Researcher: How does an antibody grip a surface where acidic side chains, arginines and hydrophobic patches lie close together? That is the problem posed by this site on a type II toxin-antitoxin system HicB family antitoxin from Mesorhizobium.

The target sequence is: MAAERGSLICHGFRTAIDEEGMRATRYVPLINGHTGSWRVWFPDVPSFVAVGPTAADALRDAFGAVADRLDYCEAEDLPAPDPRTIDELLDDPEVKVHLSVGAKLVEM

The starting antibody Fv is: VH: QVQLQQSGAELVKPGASVKLSCKASGYTFRSYFMNWVRQRPEQGLEWIGWILPSLDITQYNEKFKGKATLTTDTSSSTAYMQLSRLTSEDSAVYFCARMINFSAFDYWGQGTLVTVSA VL: DIVMTQSPATLSVTPGDRVSLSCRASQSVSRRLHWYQQKSHESPRLLIKYASTLESGIPSRFSGSGSGSDFTLSINSVEPEDVGVYYCQNTYKSPDTFGAGTKLELK

Here is the predicted structure of the unmutated complex.
């Protein structure tokens, strides 16, 4: 279960590596919601969604969860998921579905 | 070169408001959280809040809600903090600082001294 | 709020000493703990991010360790230019909080 769970959340390889790139590798989140009910998740980091009463709360929790996932991958010597650029995500059919119902990619 | 250039020192009367600025250069301004930090002489560092320019989303330390208002002007790559109803307790150096993804503050402005004096 | 407690408040050292500065969080902050140095009349400078990652351009005599609620900043061999105040910072939960600082001074 742990190895299978780790495989689910740690799939992928980094596509580019440099000193700054490895430490600043970014996952682009999707955000959707309204006052009192916000959700944030990452197309490239499966198996969770952060929810909060404000967009700020949901964003902070989401990036905290990604940090935890990356710490887990490092501890288990598993590769981190490969992040995609905004342009690549805009071509993903599942992302397009979310965008069509009001979600937004966070430009970061 | 990432640079955060802050506005000059302010001397103001109690009850007044002041608007501090922090002009960013050397990076994509809208893509990074901008933080503000207060340093009073004997109190160390206090986080005020952050703003994400791309979505115009803010988060404030509850202690500063109603006191501080964070805004940005993306066209000039400038972050602003308005401090209202100033008292002598607000006399401090105020820093802006860049953050990525709720990590550390990797670049800081030089600080702006605000002195509130009757 | 997560309270960050730094000790000692002041540390007087001789160049060449190995020193350790403590930072304790009132609850787990995982690895989202960062260390800053502030010299007199300057802005804070990032030294260590994520508990143990040395920021680019920082001398290798600095190192960080810990996870959860107990963290240590170590200076392997103190140099005169290391004089200043050292702060730890939580970015795990809002509000971000800083410790009160440890002042490092030369004897």
């Amino acid at each position: 279960m742990a190895a299978e769970r780790g495989s689910l959340i740690c799939h992928g390889f980094r596509t580019a590596i440099d000193e700054e790139g490895m430490r600043a590798t970014r996952y682009v989140p999707l955000i959707n919601g309204h006052t009192g009910s916000w959700r944030v998740w990452f197309p490239d980091v499966p198996s969770f969604v952060a929810v909060g009463p404000t967009a700020a709360d949901a964003l902070r929790d989401a990036f905290g969860a990604v940090a935890d996932r990356l710490d887990y991958c490092e501890a288990e010597d598993l590769p981190a998921p490969d992040p995609r650029t905004i342009d690549e995500l805009l071509d993903d059919p599942e992302v397009k579905v979310h965008l069509s119902v009001g979600a937004k990619l966070v430009e970061m | 070169q990432v640079q955060l250039q802050q506005s000059g020192a302010e001397l103001v009367k109690p009850g007044a408001s002041v608007k501090l600025s922090c002009k960013a250069s050397g990076y994509t301004f809208r893509s990074y959280f901008m933080n503000w930090v207060r340093q009073r002489p004997e109190q160390g560092l206090e986080w005020i809040g952050w703003i994400l320019p791309s979505l115009d989303i803010t988060q404030y330390n509850e202690k500063f809600k109603g006191k501080a208002t964070l805004t940005t002007d993306t066209s000039s790559s400038t972050a602003y903090m308005q401090l209202s109803r100033l008292t002598s307790e607000d006399s401090a150096v105020y820093f802006c600082a860049r953050m990525i993804n709720f990590s550390a503050f990797d670049y800081w402005g030089q600080g702006t001294l605000v002195t509130v004096s009757a | 709020d997560i309270v960050m407690t730094q000790s000692p408040a002041t540390l007087s050292v001789t160049p060449g000493d190995r020193v350790s500065l403590s930072c304790r969080a009132s609850q787990s902050v995982s690895r989202r703990l960062h260390w800053y140095q502030q010299k007199s009349h300057e802005s804070p400078r990032l030294l260590i991010k994520y508990a143990s990652t040395l920021e680019s351009g920082i001398p290798s005599r600095f190192s960080g360790s810990g996870s959860g609620s107990d963290f240590t900043l170590s200076i392997n061999s103190v140099e005169p230019e290391d004089v200043g105040v050292y702060y730890c910072q939580n970015t795990y939960k809002s509000p971000d909080t800083f410790g009160a600082g440890t002042k490092l001074e030369l004897k």

Modeller: Every structure and binding effect here is a computational prediction, not a measurement. HC and LC mark the binder's heavy and light chains, and numbering runs sequentially along each chain. At the start, the HC loops cover target A56, L59, F63, V106 and M108, while HC R30 pairs with target E107, LC D96 with target R60, and LC R31 with target D71 and E74. Each step is compared with the incumbent, the best design so far.

Researcher: Would you expect HC R30K, HC F102Y and LC Y92F together to help engage the target?

Modeller: No, they should hinder engagement severely. HC R30 has its salt bridge, HC F102 in CDR-H3 rests against target L59, R60 and F63, and LC Y92 makes no lasting contact. The variant cannot be placed reliably. Burying a hydroxyl at HC 102 could be costly, but the swaps are not separated.

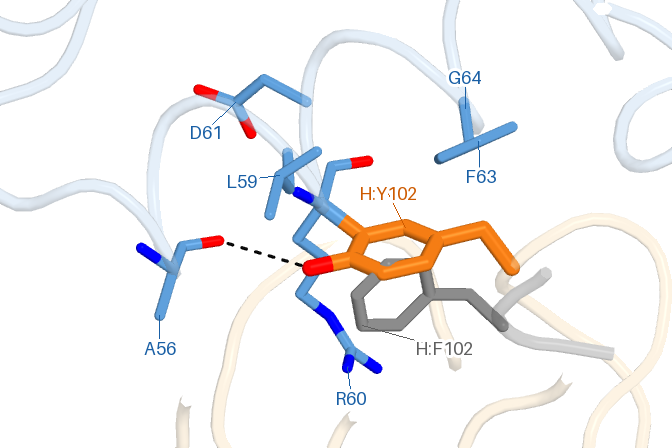
HC F102Y beside target L59, R60 and F63, with the old side chain gray, the new one orange and target residues blue. The close-ups each come from a single predicted structure, whose polar contacts are dashed; the description keeps to bonds found in a majority of the models.

Researcher: Would HC L55D bind more weakly than the incumbent, or more strongly?

Modeller: Far more weakly, most likely. This CDR-H2 leucine lies against target V106, and with aspartate no dependable binding mode emerges. A charge probably suits that hydrophobic neighbour poorly, especially with acidic target E107 nearby.

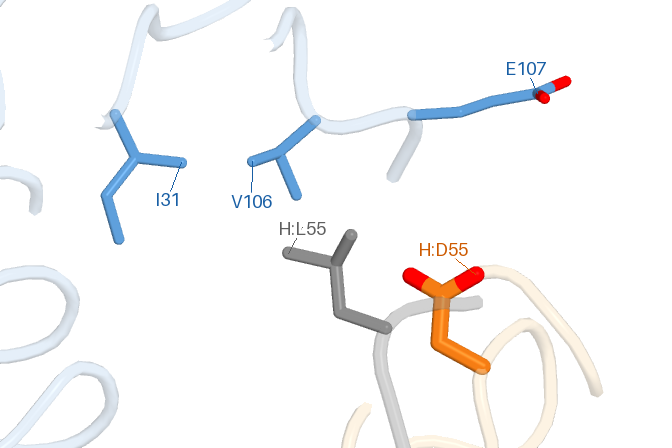
HC L55D with target I31, V106 and E107.

Researcher: If HC R30H, HC F102Y and LC T53Y were made, would binding suffer?

Modeller: Yes, predicted binding suffers greatly. LC T53 in CDR-L2 has no stable contact, whereas the HC swaps alter the partners of target E107 and the F63 patch. The new complex is too uncertain to interpret. HC F102Y is suspect again, though again accompanied by a change at HC R30.

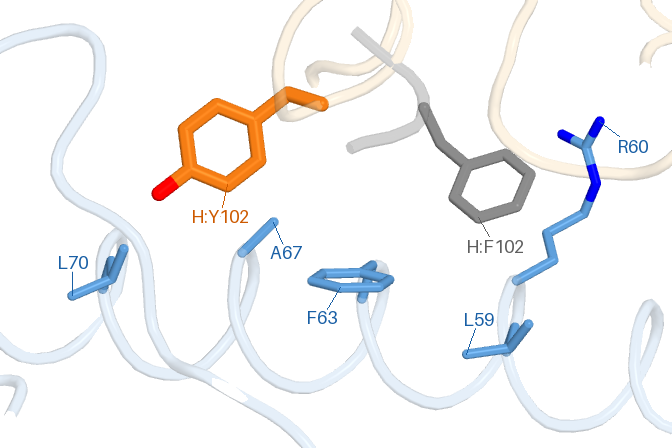
HC F102Y, laid onto the earlier design's pose, near target L59, R60 and F63.

Researcher: What is the expected affinity change for HC S54R with HC N101F?

Modeller: A large decrease is expected. HC S54 in CDR-H2 hydrogen-bonds to the backbone of target E107, and HC N101 in CDR-H3 sits against target F63. Both replacements are bulkier, but without a trustworthy pose the cause stays open.

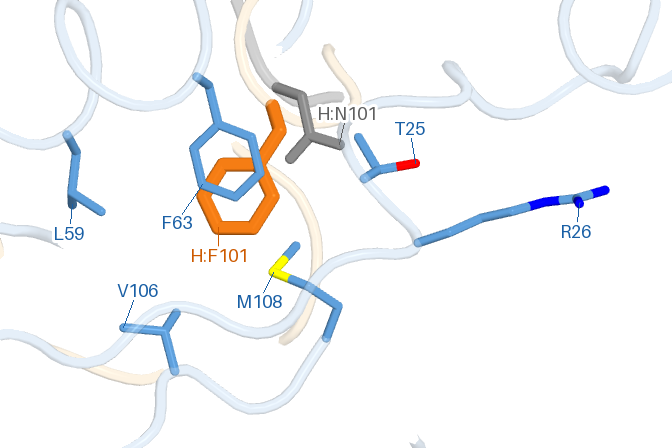
HC N101F among target T25, R26, F63 and M108.

Researcher: Should HC Q59Y with HC I100E help the binder engage?

Modeller: No, predicted engagement seems unaffected. Tyrosine keeps the contact with target A56 but gives up glutamine's hydrogen bonds to target D57 and R60. Glutamate leans on target R26 as isoleucine does, without forming a salt bridge. LC S94 gains a hydrogen bond to target R60, which may compensate. The starting design remains the incumbent.

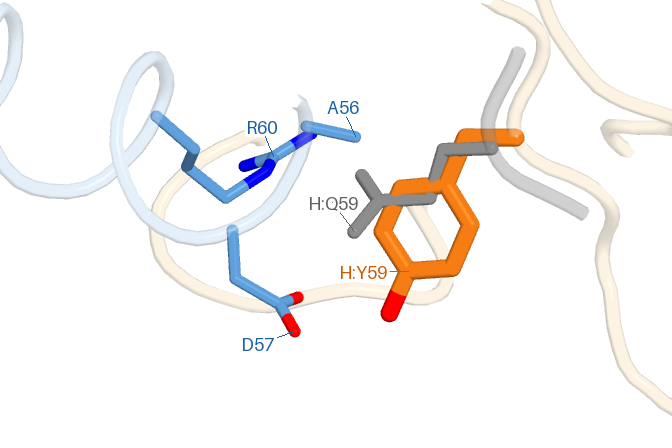
HC Q59Y beside target A56, D57 and R60.

Researcher: Would LC S30R make binding weaker or stronger?

Modeller: Stronger, most likely. The CDR-L1 serine only grazes target D68 and D71, whereas arginine forms a salt bridge with D68. A long, positive side chain appears to suit this acidic stretch of helix, even though HC I100 loses touch with target R26. This variant becomes the incumbent.

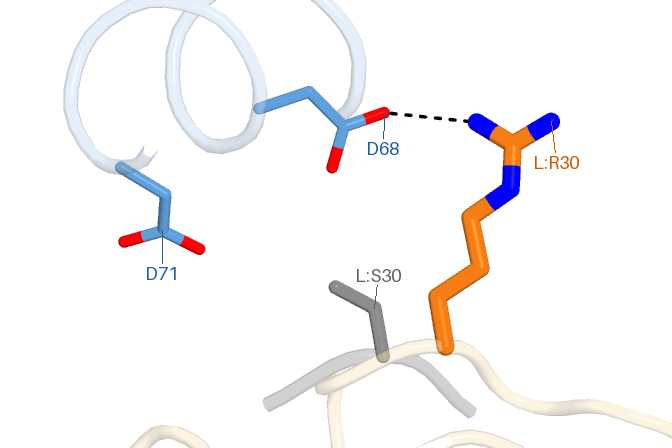
LC S30R with target D68 and D71.

Researcher: If LC R31A were made next door, would binding suffer?

Modeller: Yes, it is predicted to suffer. Arginine forms a salt bridge with target D71, which the short, neutral alanine scarcely reaches. As a lone swap, this argues that the charge pair matters, and the arginine stays.

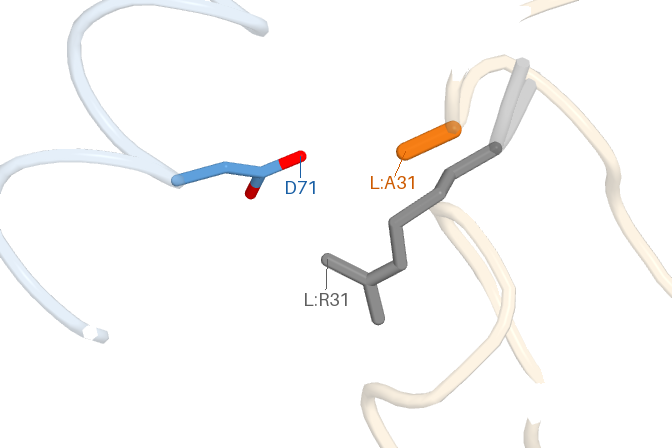
LC R31A with target D71.

Researcher: How should affinity change with HC F102P, LC S56R and LC S94Y?

Modeller: The prediction is a steep fall. In the incumbent, LC S56 has no regular partner, LC S94 just brushes target R60, and HC F102 covers target L59, R60 and F63. The variant finds no convincing placement. Proline removes the aromatic ring and constrains the loop, a plausible cause, though the LC swaps may contribute.

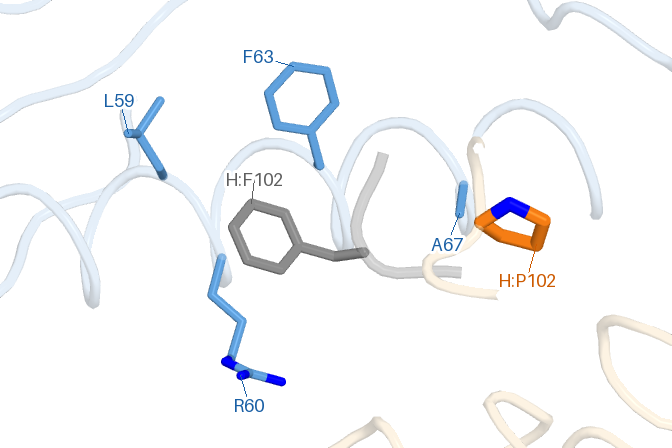
HC F102P, laid onto the earlier design's pose, with target L59, R60, F63 and A67.

Researcher: Would you expect HC L55V with HC I100L to help?

Modeller: Yes, the pair is predicted to help. Valine preserves the contact with target V106, and leucine settles against target R26, which the incumbent's isoleucine no longer holds. HC I57 also picks up target L59. Reshaping these side chains while keeping them hydrophobic may improve the fit, though neither swap can claim the credit alone. Both are carried forward.

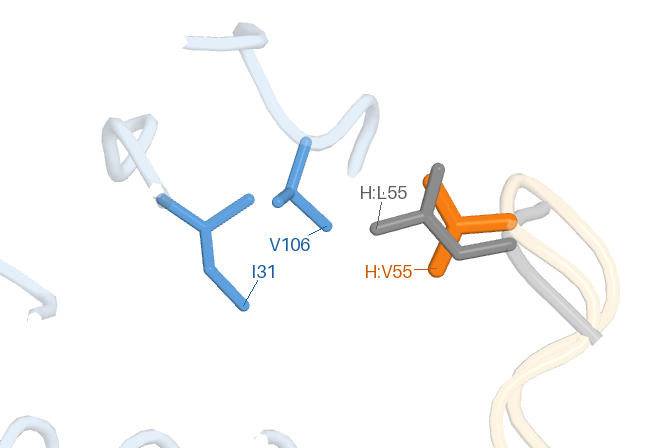
HC L55V beside target I31 and V106.

Researcher: Would a variant with HC S54R, HC N101Y and LC R31N bind more weakly or more strongly?

Modeller: More weakly, by prediction. HC R54 trades a backbone hydrogen bond to target E107 for a salt bridge with it. HC Y101, like the asparagine, touches target F63 and hydrogen-bonds to the backbone of target T25. LC N31 loses the bridge to target D71.

The binder also shifts: HC F33 gains target F63 and HC L52 gains target M108, while HC R30 lets go of target E107 and HC S31 of target M108. The lost charge pairs may outweigh the gains, consistent with LC R31A.

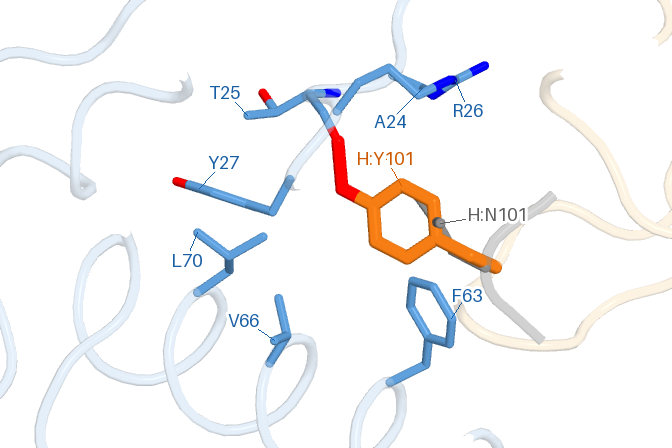
HC N101Y among target T25, R26, Y27 and F63.

Researcher: If HC T28R, HC A104G and LC R32K were made, would binding suffer?

Modeller: No, modelled binding actually improves. HC R28 in CDR-H1 forms a salt bridge with target E107, where threonine has no lasting contact. LC K32 stays against target G64, adding a hydrogen bond to its backbone and a bridge to target D68. HC 104 has no steady contact either way. Elsewhere, HC F33 gains target F63 and HC F102 loses target L59. The added charge pairs are a likely explanation, but no swap is isolated. All three enter the incumbent.

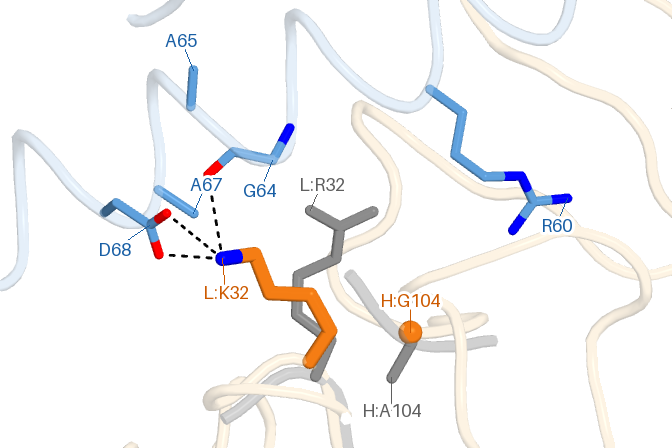
LC R32K and HC A104G with target R60, G64, A67 and D68.

Researcher: What affinity change is expected for LC R30E?

Modeller: A large predicted decrease. The bridge to target D68 disappears, and glutamate finds no stable partner. The pose moves, breaking the hydrogen bond from LC K32 to target G64 and a bridge from LC K93 to target D61. Repulsion by the acidic helix would fit the series here, with arginine ahead of serine and glutamate far behind arginine.

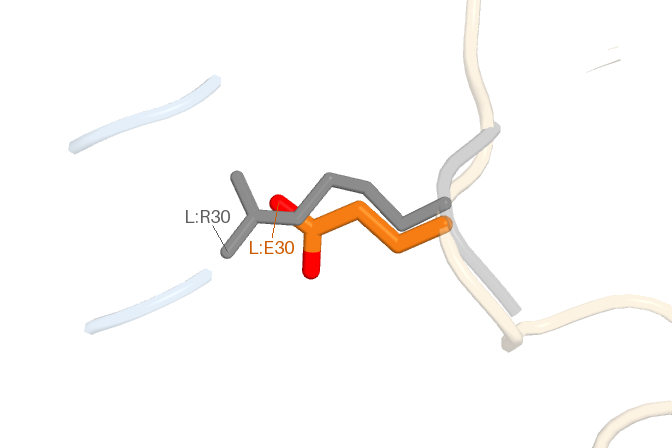
LC R30E, with the old binder laid onto the new pose.

Researcher: Would HC F102W with LC Y50W help engage the target?

Modeller: No, they are expected to hinder it. HC W102 keeps target R60 and F63 and adds L59, while LC W50 in CDR-L2 keeps target A67 and adds R23. However, HC F33 loses target F63, and LC K93 loses its bridge to target D61. The larger rings may gain their contacts at the expense of the wider fit.

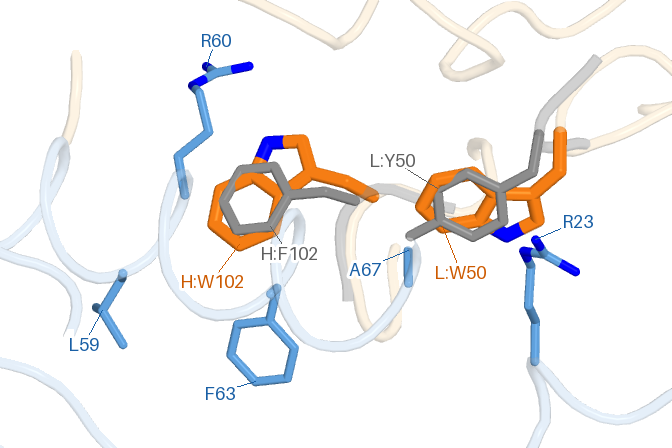
HC F102W and LC Y50W with target R23, L59, R60, F63 and A67.

Researcher: Is HC L100F likely to bind more weakly than the incumbent, or more strongly?

Modeller: Probably neither; the predictions are roughly equal. Leucine touches target R26, and phenylalanine extends over target A24 and T25 too. The contacts do not explain why that brings no benefit. Leucine stays.

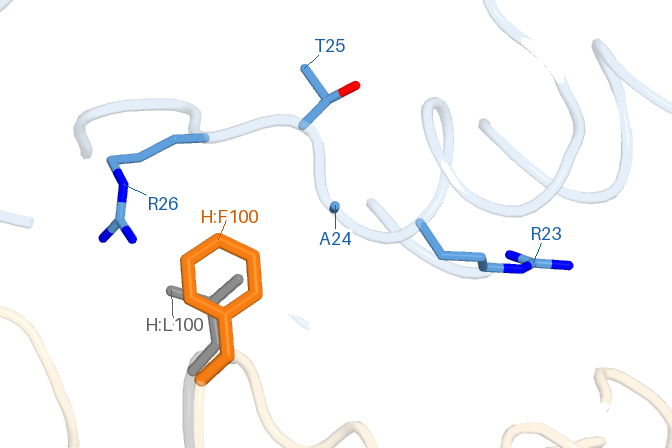
HC L100F beside target R23, A24, T25 and R26.

Researcher: Would binding suffer with HC I57P?

Modeller: Yes, computed binding weakens. This CDR-H2 isoleucine nestles against target A55, A56 and L59, which proline only skims. The bridge from LC K93 to target D61 also goes. Lost hydrophobic packing is a likely reason, perhaps along with a change in loop shape.

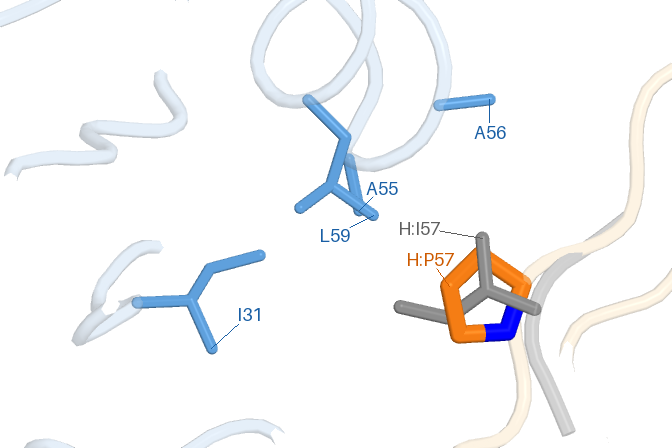
HC I57P with target I31, A55, A56 and L59.

Researcher: What is the expected affinity change for HC R30K, LC Y92F and LC D96T?

Modeller: A decrease is predicted. HC K30 keeps arginine's packing and salt bridge with target E107, and LC 92 is marginal with either ring. LC T96 in CDR-L3 loses aspartate's bridge to target R60, the likeliest cause, though not an isolated one. The other two swaps also appear in the first step, so the surviving pose here adds suspicion on HC F102Y, albeit in a different background.

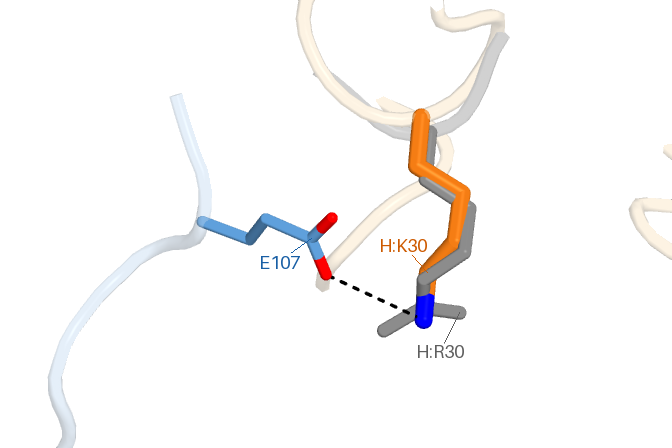
HC R30K with target E107.

Researcher: Which design comes out best overall?

Modeller: The one carrying HC T28R, L55V, I100L and A104G with LC S30R and R32K. It is predicted to bind far better than the start, and its interface is modelled with confidence.

Its sequence is: VH: QVQLQQSGAELVKPGASVKLSCKASGYRFRSYFMNWVRQRPEQGLEWIGWILPSVDITQYNEKFKGKATLTTDTSSSTAYMQLSRLTSEDSAVYFCARMLNFSGFDYWGQGTLVTVSA VL: DIVMTQSPATLSVTPGDRVSLSCRASQSVRRKLHWYQQKSHESPRLLIKYASTLESGIPSRFSGSGSGSDFTLSINSVEPEDVGVYYCQNTYKSPDTFGAGTKLELK

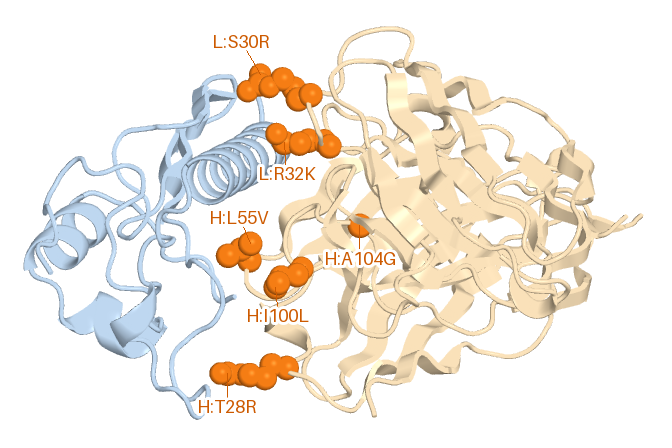
The whole final complex, with the target pale blue, the binder pale orange and side chains that differ from the start as orange spheres.

Researcher: So what does this target want from a binder?

Modeller: The predictions favor matched charges around well-fitted hydrophobic contacts. The clearest evidence is for arginines at LC 30 and 31, facing target D68 and D71. Combined swaps also support lysine at LC 32, positive side chains at HC 28 and 30 near target E107, and aspartate at LC 96 opposite target R60.

For packing, they favor an aliphatic residue at HC 55 against target V106, isoleucine at HC 57 against target A55, A56 and L59, and probably phenylalanine at HC 102 against target R60 and F63, although that position never changes alone. HC 100 is more tolerant.

They argue against acids at LC 30 or HC 55, short neutral residues at LC 31, and proline at HC 57 or, less certainly, HC 102. Larger aromatic rings can touch more of this target without any predicted gain in binding.